Researcher: The target is a phage tail assembly protein, or possibly one domain of it. What is its site like for our 89-residue minibinder?

Target: MSSKTKTPTDTVIERDGFAEITLTRPRQVNGMETAVLRMREPTVEDMERYQDDKGSDAQREVRMIANLCEISPEDVRKMPLRDYARLQAGVALFTT

Starting binder: GIEVDEEDFEEVLELLRMIIPPEKMDGLRDYIKEKAEEDPELKKGIKEVAGVDIDELSDEEFLEAMVILFLAKGIGFSYVLNFLLINSQ

A model of the two together, with the target as the first chain:
């Protein structure tokens, strides 16, 4: 019960096998107005793909996040930095 | 000076605290130092934000500097995530 207080991390919540990412406001994603993204937990295959992928760390990161959220890389690139930080934190949740 | 929205700063700082375990802070600092030797924009950005060598910053000051660098210049956070991904476990 100790975690019922509102915190800035309420926007990135670990569930069973996925993270829930609340965006700063609803955005058009996959042609639908979306306020919450579901990011699945990366598998070993996802990590291998990230390591073997082409481009800068940032470009590969965008593609990994897009795949984990089942959205396009263009949708990810359109995110404001604050929303993108939430997505990055979602991935990072699964590294500990 | 460099100005960032206070609400954005507090949220991103809390996100970094959530994802970086205290025991990995030294490793992250070393990783960022290494990358700054290879990336002039990162090195320049750290100096502009922190004003001192990152070895001179406390862990909290280091995280705060990384947040400002990200929000003001859009750089640095991918290095943090990559560090965590390659050092997962």
């Amino acid at each position: 019960m100790s975690s019922k207080t509102k915190t800035p991390t309420d926007t990135v919540i670990e569930r069973d096998g996925f993270a829930e990412i609340t965006l700063t406001r609803p955005r058009q994603v996959n042609g639908m107005e979306t306020a919450v993204l579901r990011m699945r937990e990366p598998t070993v295959e996802d990590m291998e793909r990230y390591q073997d992928d082409k481009g800068s760390d940032a470009q590969r990161e965008v593609r990994m996040i897009a795949n984990l959220c089942e959205i396009s890389p263009e949708d990810v690139r359109k995110m404001p930095l604050r929303d993108y930080a939430r997505l990055q934190a979602g991935v990072a949740l699964f590294t500990t | 000076g460099i100005e960032v929205d206070e609400e954005d700063f507090e949220e991103v700082l809390e996100l970094l605290r959530m994802i970086i375990p205290p025991e990995k802070m030294d490793g992250l600092r070393d990783y960022i130092k290494e990358k700054a030797e290879e990336d002039p924009e990162l090195k320049k950005g750290i100096k502009e934000v922190a004003g001192v060598d990152i070895d001179e910053l406390s862990d909290e000051e280091f995280l705060e500097a990384m947040v400002i660098l990200f929000l003001a210049k859009g750089i640095g956070f991918s290095y943090v995530l990559n560090f965590l991904l390659i050092n997962s476990q």

Modeller: It is mostly helical, mixing nonpolar and charged side chains. All structures and outcomes here are computed, not measured. Each step makes substitutions in the template, the best binder so far.

Researcher: What happens with E38D+E60D+V80L+L85A?

Modeller: Only binder L85 has steady contacts, with target M47, Y50, M64 and T95. The variant ranks far lower, with no reliable pose. Alanine probably underfills that patch, though the other substitutions may contribute.

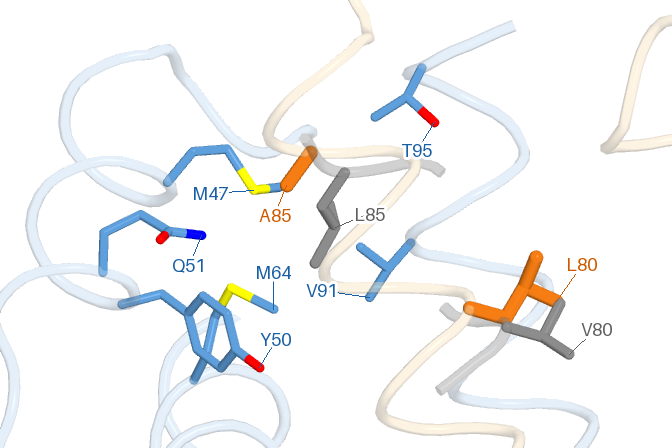
L85A and V80L near target M47, Y50 and M64, with old side chains gray, new ones orange and target residues blue. Here and below, any dashes link polar atoms that lie close in one sampled model; only those that persist from model to model count as bonds in the text.

Researcher: And E11L+S78Y?

Modeller: Binder E11 forms salt bridges with target R82 and R86, and binder S78 hydrogen-bonds to target E61. This ranks far lower. Its placement is uncertain, but leucine cannot pair with arginine, and tyrosine may be too bulky.

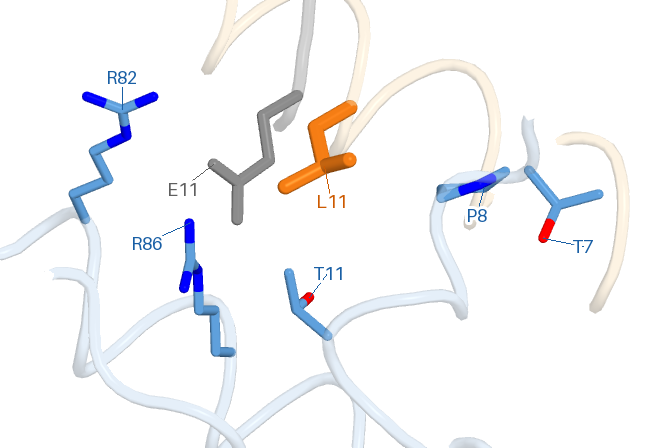
E11L beside target R82 and R86.

Researcher: What about F70D+L81K?

Modeller: Binder F70 rests on target L81 and A85, and the binder's own L81 on target E61, Q88, V91 and A92. The pair ranks far lower, without a convincing pose, plausibly because burying charges is costly.

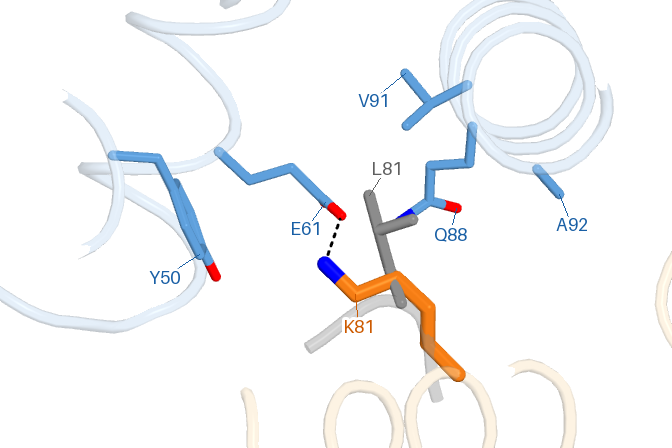
L81K among target E61, Q88, V91 and A92.

Researcher: How does E11N+F70S fare?

Modeller: It replaces the binder's arginine-pairing glutamate and its ring against target L81 and A85. It ranks far lower and cannot be placed confidently. Lost charge and lost packing could both matter.

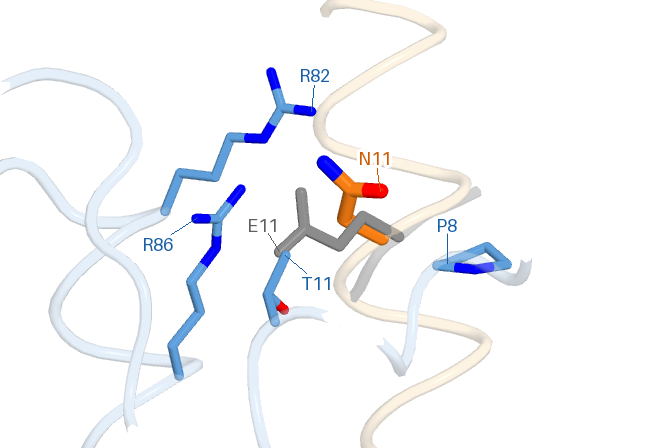
E11N overlaid on the template's pose, near target R82 and R86.

Researcher: And D8E+E11W+L81H+L85M?

Modeller: Both binder acids pair with target R82, while the leucines cover a surface including target V91 and M47. This ranks far lower, with no dependable pose. Tryptophan's lack of charge is one possible cause among several.

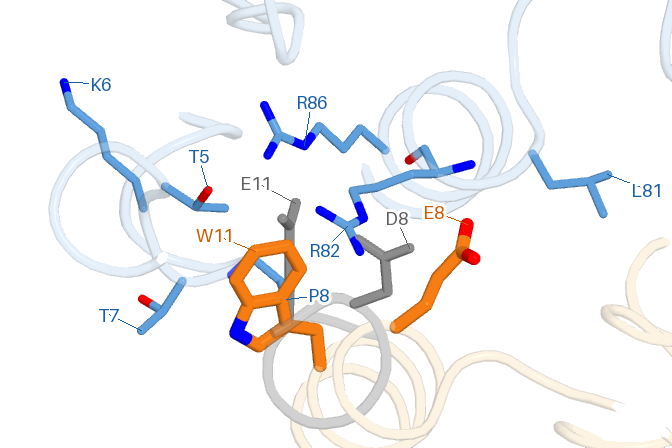
E11W and D8E near target R82 and R86.

Researcher: What does F70H+L85I do?

Modeller: The binder's phenylalanine touches target L81 and A85, and its leucine the patch around target M47. The design ranks higher and becomes the template. Binder H70 hydrogen-bonds to the backbone of target L81, and binder I85 keeps target M47 and Y50. Binder V12 gains target A85, while binder P21 leaves target T96. The hydrogen bond may help, but neither substitution is isolated.

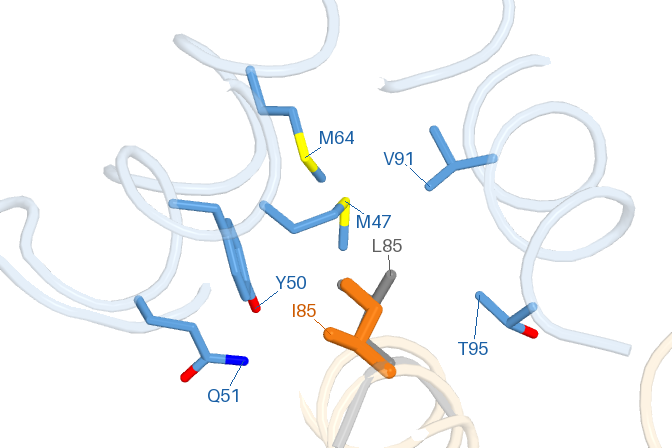
L85I beside target M47, Y50 and M64.

Researcher: How about H70K+G76S?

Modeller: Binder H70 holds that backbone bond, while binder G76 has no steady partner. This step ranks lower. Lysine bonds to target Q88 instead, and serine grazes target A58. A flexible lysine may anchor helix 4 less well.

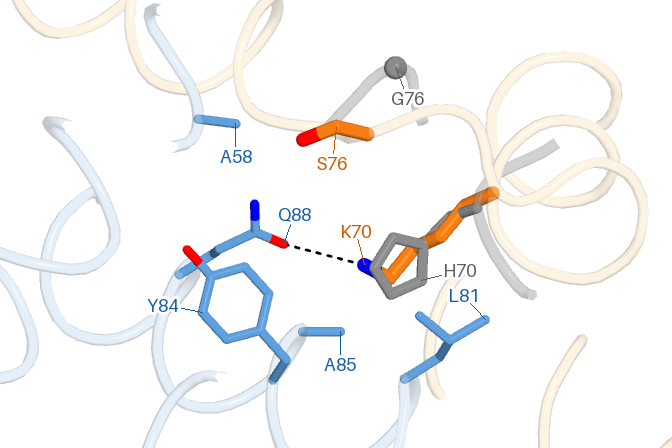
H70K and G76S with target A58, L81 and Q88.

Researcher: And L15I+N82I?

Modeller: Binder L15 lies against target A85, R86 and A89, and binder N82 hydrogen-bonds to target Y50. The result ranks far lower. Binder I15 trades target A89 for P8, binder I82 touches target Y50 without bonding, and binder M18 loses target L93. Altered helix 1 packing or the missing bond could be responsible.

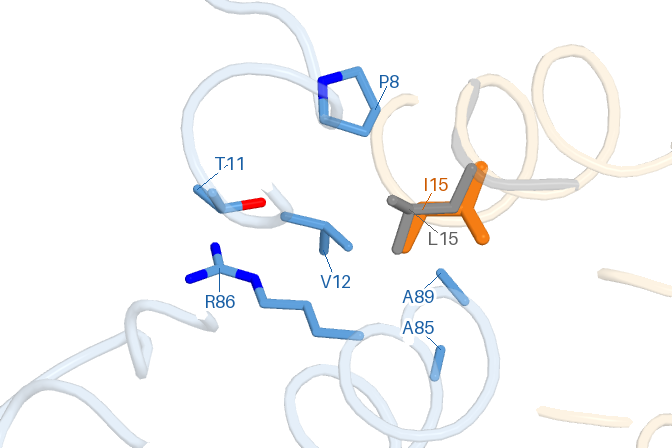
L15I near target P8, A85, R86 and A89.

Researcher: What comes of I20V+F77N?

Modeller: Binder I20, in a loop, has no steady contact, and binder F77 leans on target Q88. Ranking higher, this becomes the template. Asparagine adds a hydrogen bond to target Q88, and binder M18 reaches target T7. Either might help, but the substitutions' effects cannot be separated.

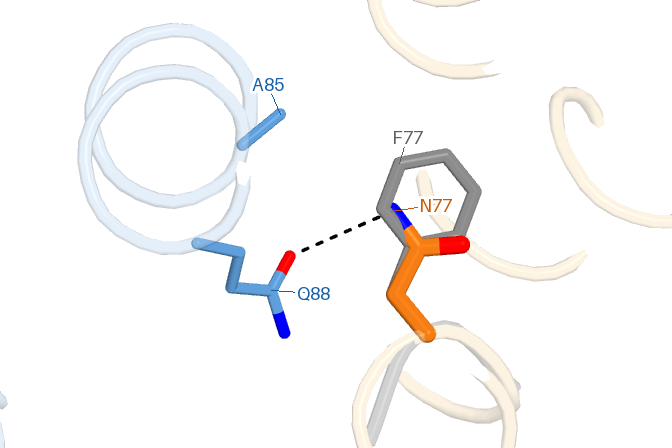
F77N beside target A85 and Q88.

Researcher: And V12I+M18I?

Modeller: Binder V12 touches target A85, and binder M18 spans target T7, P8 and L93. The variant ranks far lower. Binder I12 keeps its partner, but binder I18 retains only target P8, suggesting that methionine's reach matters.

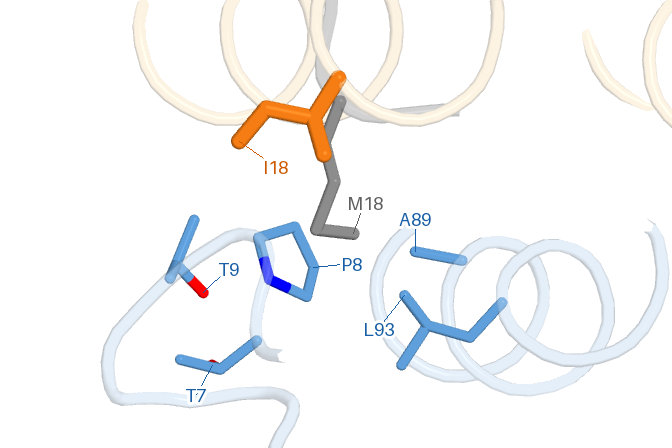
M18I near target T7, P8 and L93.

Researcher: What about L15A+M18E?

Modeller: These binder residues cover target A85, R86, A89 and L93, plus the nearby loop. It ranks far lower, and no trustworthy pose emerges. Shrinking one and charging the other probably erodes helix 1's nonpolar face.

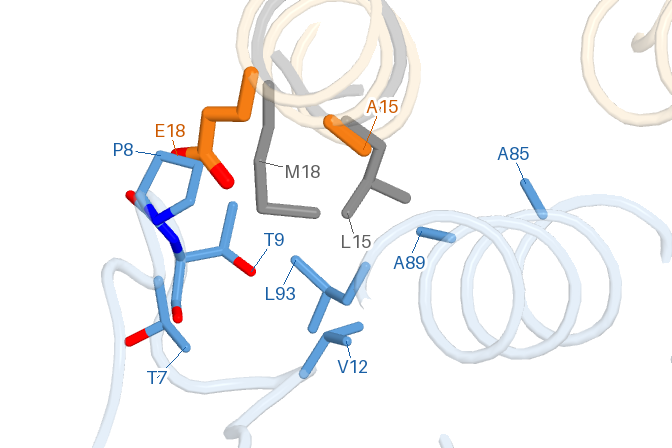
L15A and M18E overlaid on the template's pose, near target A85, A89 and L93.

Researcher: How does D8E+H70L+S78K+Y79H do?

Modeller: In order, the old residues pair with target R82, bond to target L81, bond to target E61 and brush target D57. The combination ranks far lower, its placement unresolved. Leucine cannot make histidine's hydrogen bond, and lysine may crowd serine's spot.

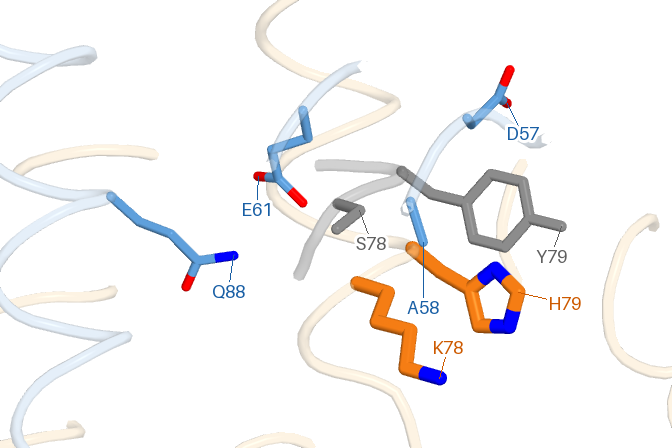
S78K and Y79H near target D57, A58 and E61.

Researcher: And M18E+I68L+H70F+L81F?

Modeller: Binder M18 reaches target L93 and the loop, binder H70 makes its backbone bond, and binder L81 sits by target V91 and A92. Binder I68 has no steady partner. This ranks far lower. Glutamate touches only target T9, the backbone bond disappears, and binder F81 misses target A92. Any of these losses could contribute.

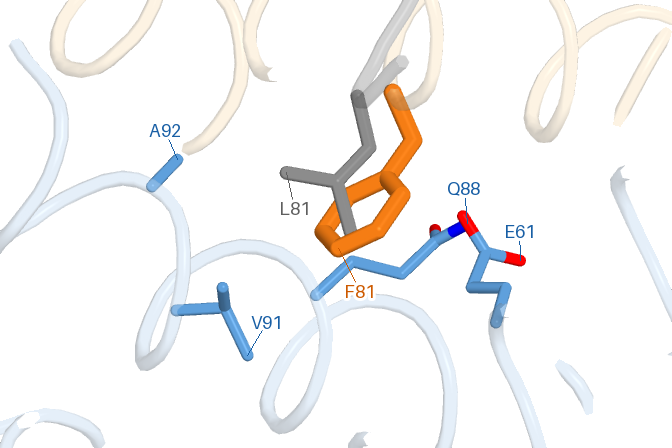
L81F among target E61, Q88, V91 and A92.

Researcher: What happens with E7F+E11P?

Modeller: Binder E7 skims target R82, while binder E11 bridges both target arginines. The pair ranks far lower, lacking a reliable pose. Proline removes the charge and probably distorts helix 1.

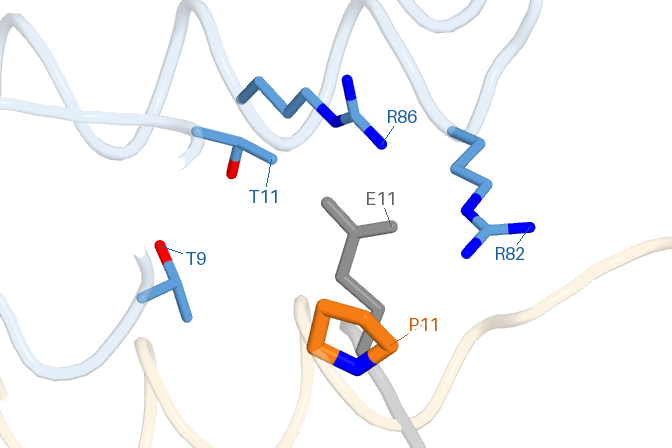
E11P overlaid on the template's pose, beside target R82 and R86.

Researcher: And E7D+E11D+E14L+L71M?

Modeller: Besides those arginine contacts, binder E14 meets target T9, and binder L71 grazes target L81. This step ranks far lower. Binder D11 pairs with target K6 instead of the arginines, and binder L14 meets target P8. Aspartate may be too short for the original bridges.

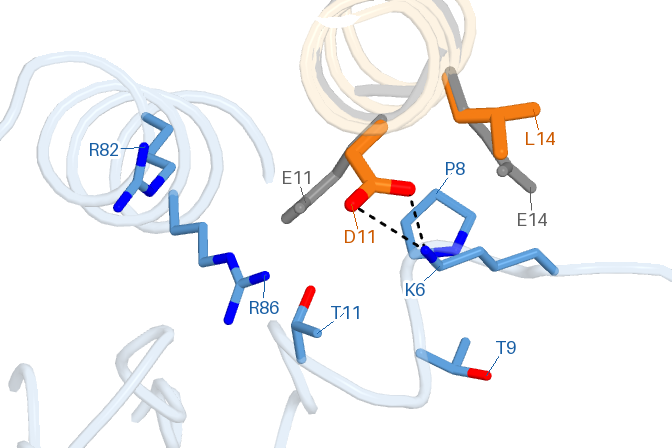
E11D and E14L with target K6, P8, R82 and R86.

Researcher: What about I19V+E60D+V67A+N77F?

Modeller: Binder I19 touches target A89 and A92, binder N77 bonds to target Q88, and the other two lack steady contacts. It ranks higher and is carried forward as the template. Binder V19 keeps both partners, and binder F77 covers target A85, Q88 and A89. Binder E11 and S78 gain hydrogen bonds to target T11 and Q88 respectively, and binder M18 meets target V12, though contacts with target D57 and A58 are lost. Phenylalanine's return may suit these new surroundings, but no substitution earns sole credit.

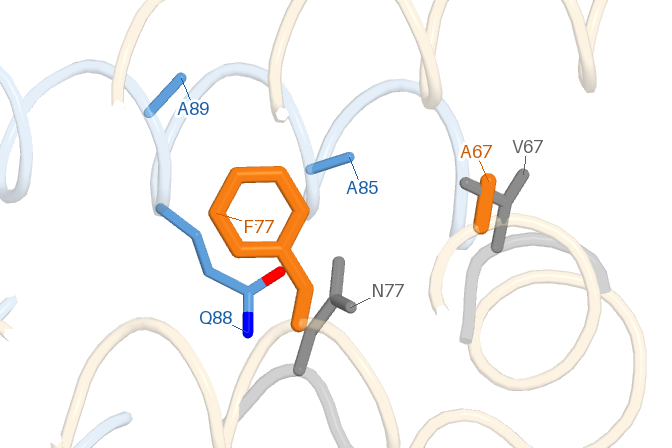
N77F and V67A with target A85, Q88 and A89.

Researcher: And L15K+F77A+S78D+L81F?

Modeller: Binder L15, F77 and L81 line the target helix from A85 to A92, and binder S78 bonds to target E61 and Q88. The variant ranks far lower, with no credible pose. Nonpolar packing probably suffers, and aspartate may repel target E61.

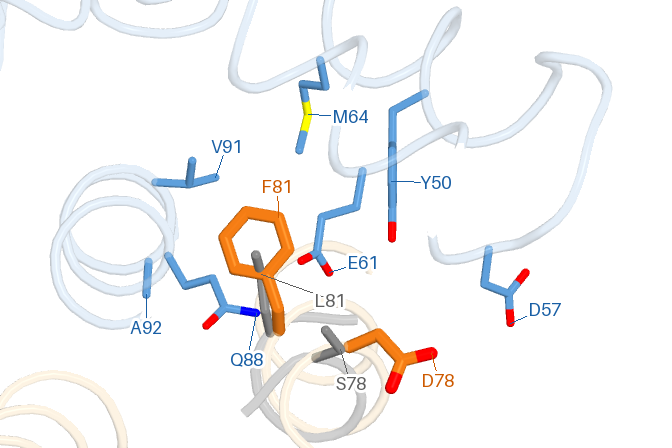
L81F and S78D overlaid on the template's pose, near target E61, Q88 and V91.

Researcher: Which design is best overall?

Modeller: The one carrying I19V+I20V+E60D+V67A+F70H+L85I. It ranks far higher than the start, and its predicted interface is confident.

Final binder: GIEVDEEDFEEVLELLRMVVPPEKMDGLRDYIKEKAEEDPELKKGIKEVAGVDIDELSDDEFLEAMAILHLAKGIGFSYVLNFLIINSQ

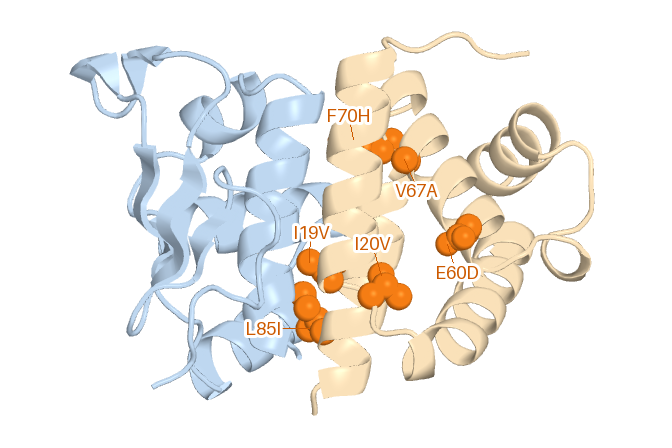
The final complex, with the target pale blue, the binder pale orange and side chains that differ from the start as orange spheres.

Researcher: What does this target want from a binder?

Modeller: Substitutions come in groups here, so individual preferences are inferences. On binder helix 1, the predictions favor acidic D8 and E11 facing the target's arginines, followed by nonpolar L15, M18 and V19 along target A85, A89, A92 and L93.

On helices 4 and 5, they favor hydrogen bonds from binder H70 to the target L81 backbone, binder S78 to target E61 and Q88, and binder N82 to target Y50. Packing comes from binder L81 against target V91 and A92, and binder I85 against target M47. Binder position 77 accepts phenylalanine or asparagine, depending on context.

They disfavor designs that shorten or neutralize binder E11, put charges at binder positions 15, 18, 70 or 81, or replace binder S78 with something bulky or charged. Even conservative changes to isoleucine at binder positions 15 and 18 deserve caution.